# Side-chain swaps in an antibody Fv against a nucleotidyltransferase domain protein

The target was a nucleotidyltransferase domain protein from Eubacteriales, possibly one domain of a longer chain.

Target sequence: MVINLDMNIIKAISKIGMKCKVNKIVLFGSRARGDNKKTSDIDLAVYCDENFQNEGKMYFELDGMDTLLKLDIIFVNSNTDKKLIENIERDGVIIYEAIWK

Starting antibody Fv: VH: EVQLVQSGAEVKKPGESLKISCKGSGYTFTLKPIGWVRQMPGKGLEWMGIISLKEDITRYSPSFQGQVTISADKSITTAYLQWSSLKASDTAMYYCARRWGDEDGEDKTLWGQGTLVTVSS VL: DIVMTQTPLSSPVTLGQPASISCRSSQSVRKGKGYYFPSWLQQRPGQPPRLLIYEISNRASGVPDRFSGSGAGTDFTLKISRVEAEDVGVYYCMQHNNHQATFGGGTKVEIK

The site centred on a target helix bearing Y59, F60, D63 and G64, and the following loop from M65 to K70. There, acidic D66 and polar T67 lay beside hydrophobic L68 and L69.

Binder residues carry H: for the heavy chain or L: for the light chain, and target residues have no prefix. Numbering is sequential along each chain rather than by an antibody scheme. All structures and binding effects were computed, not measured. Each round altered the template, the best design up to that point.

## Round 1: H:S52N and H:R59S

The paired swaps H:S52N and H:R59S greatly underperformed the template in silico. Both original CDR-H2 residues engaged L68, with H:S52 resting against it and H:R59 hydrogen bonding to its backbone. The variant could not be placed reliably. Asparagine may have crowded the loop, or serine may have fallen short of it, but the effects could not be separated. Neither swap was kept.

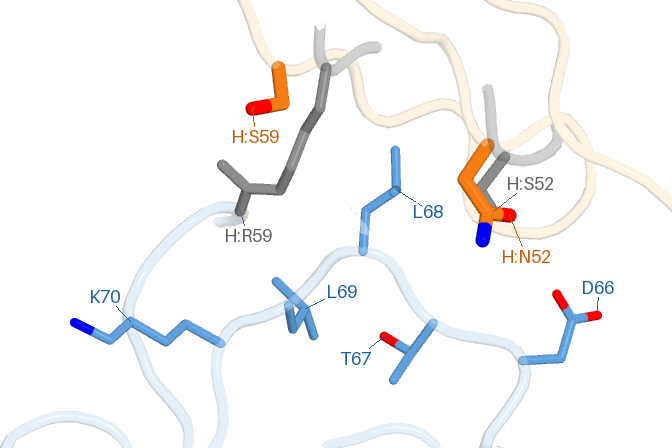
H:S52N and H:R59S are shown with old side chains in gray, new ones in orange and target residues D66 to K70 in blue. In every panel, a dashed line is a polar contact in that particular model; a bond that most other predictions lack is treated as absent in the text.

## Round 2: H:E55D

H:E55D was expected to hurt binding and was dropped. This CDR-H2 glutamate had lain against T67 and hydrogen bonded to both T67 and the L68 backbone. Aspartate gave no dependable pose. It has the same charge but one less methylene, suggesting that reach mattered here.

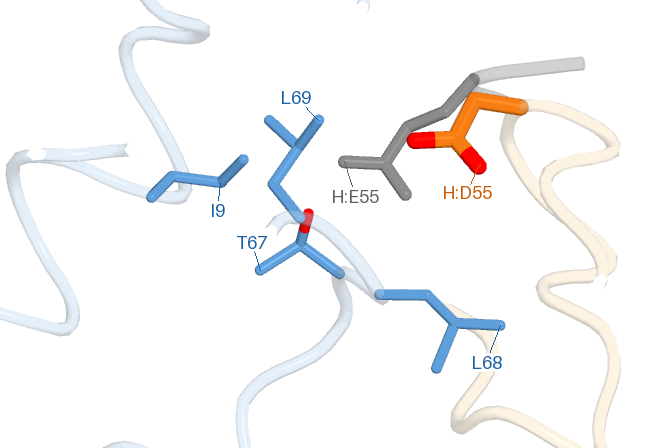
H:E55D is shown beside target I9, T67, L68 and L69.

## Round 3: L:H99W

With L:H99W, the Fv was less likely to bind, by the model, and the template stood. The CDR-L3 histidine had touched L68 and hydrogen bonded to the backbones of T67 and L69. The variant's placement was uncertain, but tryptophan's larger ring, with only one nitrogen, probably could not reproduce that arrangement.

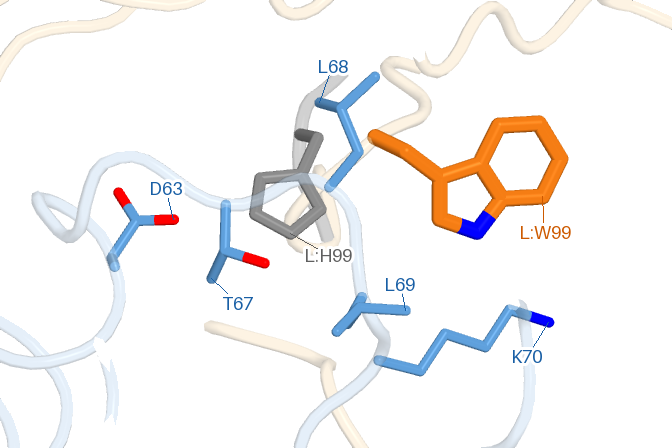
L:H99W appears with target D63 and T67 to K70.

## Round 4: H:S52T

H:S52T performed about level with the template in silico, so serine stayed. Threonine extended this CDR-H2 contact from L68 to D66 and T67 as well. The pose shifted, and the backbones of H:L53 and H:K54 gained hydrogen bonds to D66, while H:E55 lost T67 and H:P33 exchanged L68 for M65. Gains and losses apparently cancelled.

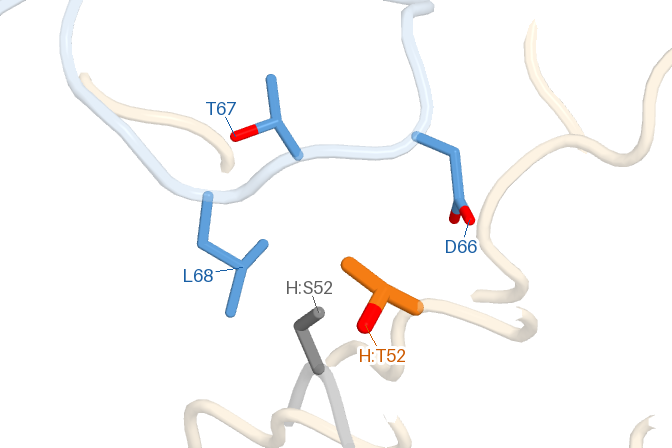
H:S52T is drawn next to target D66, T67 and L68.

## Round 5: H:S52V

H:S52V made binding far less likely, by the model, and was discarded. Serine had sat against L68, whereas valine yielded no trustworthy complex. Valine is nearly the shape of the tolerated threonine, with a methyl in place of the hydroxyl. The comparison suggested that the hydroxyl mattered, although no hydrogen bond from it to the target was seen.

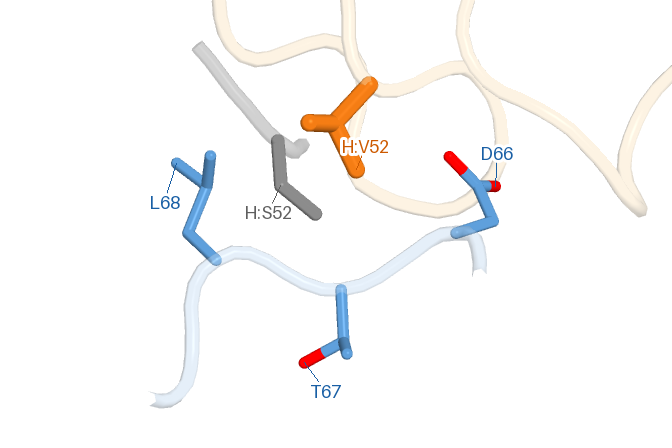
H:S52V is shown with target D66, T67 and L68.

## Round 6: H:K32E

The CDR-H1 charge reversal H:K32E was expected to hurt severely and was not kept. Lysine had only grazed D66, and the variant had no reliable pose, so contacts alone did not explain the size of the loss. Repulsion between glutamate and D66 was a plausible cause.

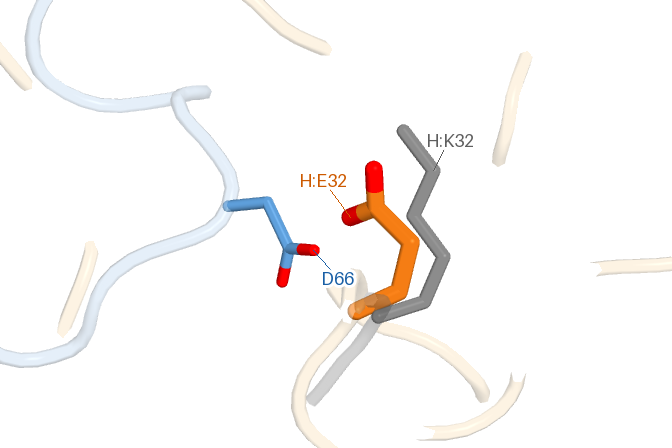
H:K32E is laid onto the template's pose near target D66.

## Round 7: L:K31H

L:K31H outperformed the template in silico and was carried forward. The CDR-L1 lysine had made no lasting contact, while histidine settled against Y59, a plausible pairing of two flat rings. As the pose moved, H:K32 gained a hydrogen bond to the G64 backbone and H:R59 packed against L68. These gains seemingly outweighed the approach of H:D107 to like-charged E61 and the lost contacts with K19 and G56.

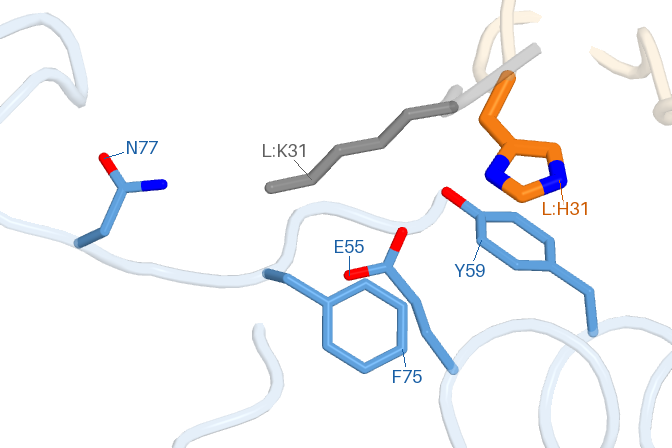
L:K31H appears with target E55, Y59, F75 and N77.

## Round 8: H:K32L and H:R99Q

Together, H:K32L and H:R99Q left the Fv much less likely to bind, by the model, and both were dropped. In the new template, H:K32 formed a salt bridge with D66 and hydrogen bonds to G64 and D66. H:R99, in CDR-H3, lay against F60 and G64 and bonded to the F60 backbone. No credible pose emerged. Removing two positive charges beside an acidic surface probably contributed, though neither swap was isolated.

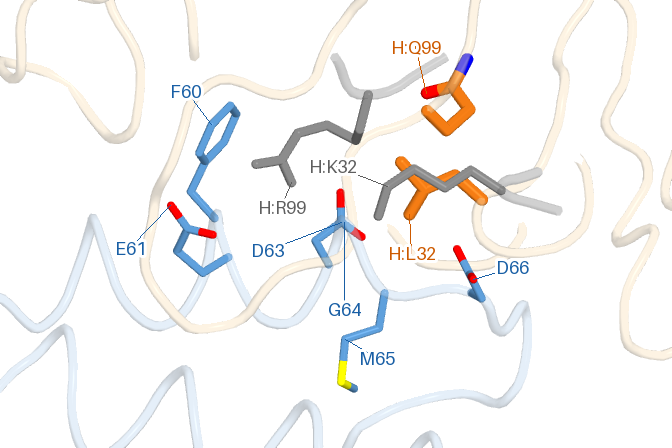
H:K32L and H:R99Q are laid onto the template's pose near target F60, E61 and D63 to D66.

## Round 9: H:K32Q

H:K32Q underperformed by a wide margin in silico, so lysine remained. Glutamine still touched D66 but lost the salt bridge and both hydrogen bonds. In the altered pose, H:R59 also stopped packing against L68. Taken with the glutamate result, this suggested that the position needed positive charge and that polarity alone was insufficient.

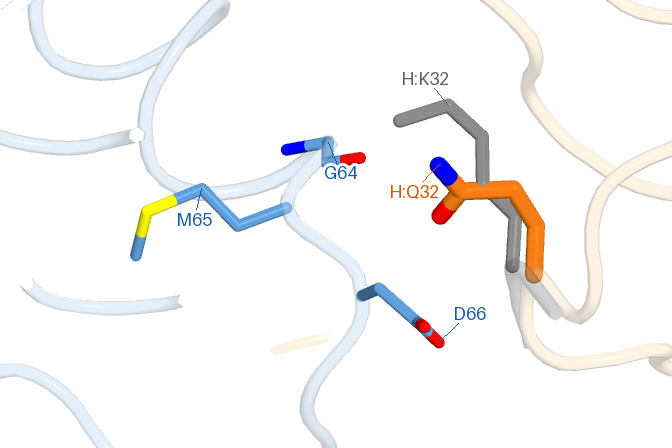
H:K32Q is drawn beside target G64, M65 and D66.

## Round 10: H:R99K

H:R99K was expected to make little difference, and arginine was retained. Lysine gave up arginine's contacts with F60 and G64, instead forming a salt bridge with D63 and hydrogen bonds to the D63 and T67 backbones. Either long cation could apparently find partners at the end of this helix.

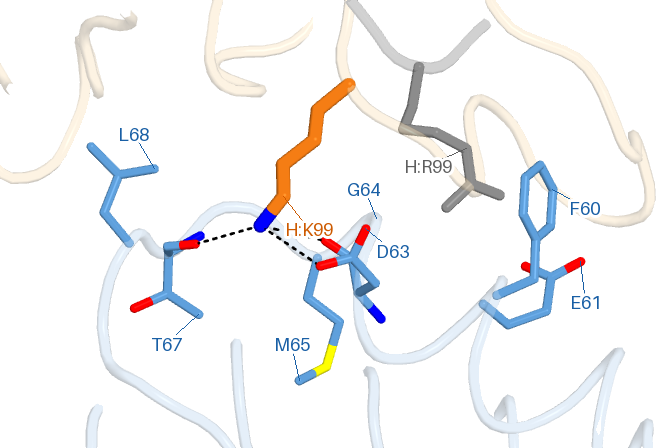
H:R99K is shown among target residues including F60, D63, G64 and T67.

## Round 11: L:K33N

By the model, L:K33N made binding less likely, and it was set aside. The CDR-L1 lysine had formed a salt bridge with D72 and, through its backbone, a hydrogen bond to K70. Shorter, neutral asparagine held no steady contact. The pose also shifted, costing H:K32 and H:R99 their bonds to the helix backbone, and new light-chain contacts apparently did not compensate.

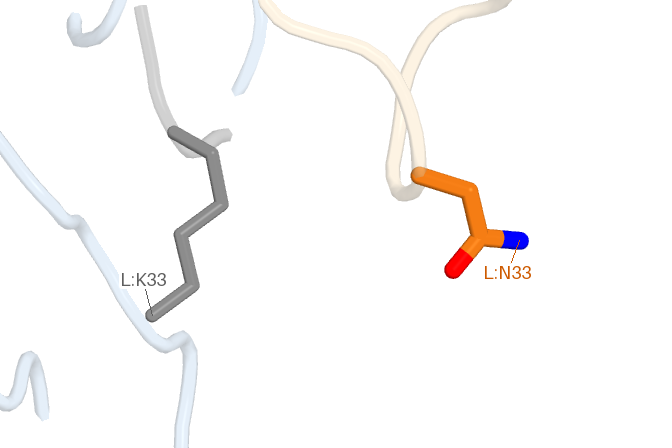
L:K33N is shown with the old binder laid onto the new pose and no target residue near enough to draw.

## Round 12: H:P33L and H:I57M

The combination of H:P33L and H:I57M was expected to help, and both entered the template. In CDR-H1, leucine kept proline's contacts with D66 and L68 and added T67. In CDR-H2, methionine reached both L68 and L69, where isoleucine had touched only L68 in the outgoing template. The pose adjusted, moving the H:R99 hydrogen bond from the F60 backbone to that of D63. Longer, flexible hydrophobic side chains may have fitted the loop better, but neither swap could be credited alone.

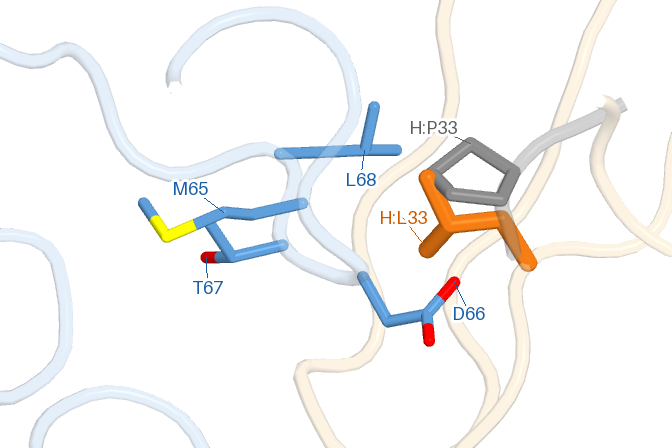
H:P33L appears against target M65 to L68.

## Round 13: H:L33Y and H:M57W

H:L33Y with H:M57W heavily underperformed in silico, leaving the template unchanged. Leucine and methionine had together covered D66 to L69, whereas the aromatic pair could not be positioned with confidence. One or both rigid rings were probably too bulky for the space against the loop.

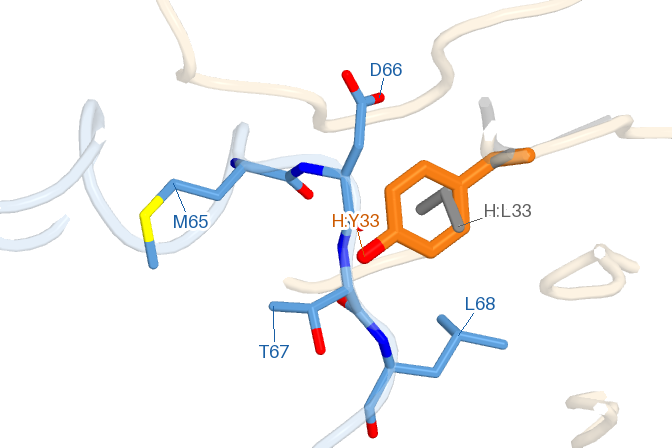
H:L33Y is laid onto the template's pose beside target M65 to L68.

## Round 14: H:G101V

H:G101V made the Fv more likely to bind, by the model, and joined the template. The CDR-H3 glycine had lacked a stable contact. Valine nestled against F60, E61 and G64 and formed a backbone-to-backbone hydrogen bond with G64, perhaps both filling a gap and stiffening CDR-H3. In the shifted pose, salt bridges linked H:R98 to D66 and H:E103 to K15, while L:E55 lost those to K19 and K57.

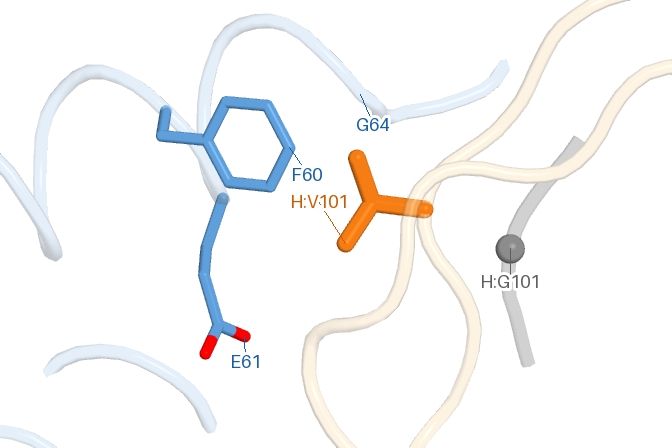
H:G101V is drawn with target F60, E61 and G64.

## Round 15: H:E55R and H:R99V

Pairing H:E55R with H:R99V was expected to hurt greatly, and neither was adopted. H:E55 had hydrogen bonded to T67 and the L68 backbone, while H:R99 held D63 through a salt bridge and a hydrogen bond. The variant gave no convincing pose. Arginine cannot mimic a carboxylate, and valine offers neither charge nor reach, so either swap could have been responsible.

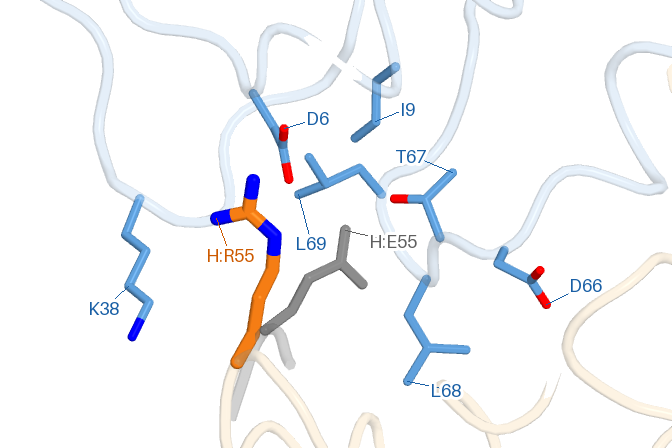
H:E55R is laid onto the template's pose near target D6, I9, K38 and D66 to L69.

## The design with L:K31H, H:P33L, H:I57M and H:G101V

The best design was the template from round 14. It far outperformed the starting Fv in silico, and its interface was predicted with confidence.

Final sequence: VH: EVQLVQSGAEVKKPGESLKISCKGSGYTFTLKLIGWVRQMPGKGLEWMGIISLKEDMTRYSPSFQGQVTISADKSITTAYLQWSSLKASDTAMYYCARRWVDEDGEDKTLWGQGTLVTVSS VL: DIVMTQTPLSSPVTLGQPASISCRSSQSVRHGKGYYFPSWLQQRPGQPPRLLIYEISNRASGVPDRFSGSGAGTDFTLKISRVEAEDVGVYYCMQHNNHQATFGGGTKVEIK

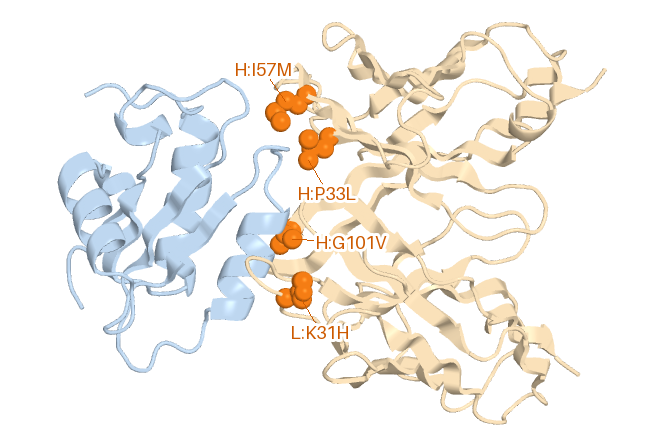
The whole final complex is shown with the target in pale blue, the binder in pale orange and side chains that differ from the start as orange spheres.

The predictions favored enclosing L68 and its neighbours with flexible hydrophobic side chains, namely H:L33 and H:M57, tested as a pair, alongside H:I50. Around them, they favored a small hydroxyl residue at H:52, full-length glutamate at H:55 and histidine at L:99, with H:R59 bonding to the loop backbone.

Near acidic D63 and D66, the model preferred lysine at H:32 and accepted arginine or lysine at H:99. Along the helix it preferred valine at H:101, while L:Y35, L:F37 and L:Y54 covered Y59 and F60. Histidine at L:31 and lysine at L:33 were also favored when tested, although neither was among the final contacts.

The predictions argued against removing positive charge near the acidic residues, shortening H:E55, placing valine at H:52, or crowding the loop with tryptophan at L:99 or large aromatics at both H:33 and H:57.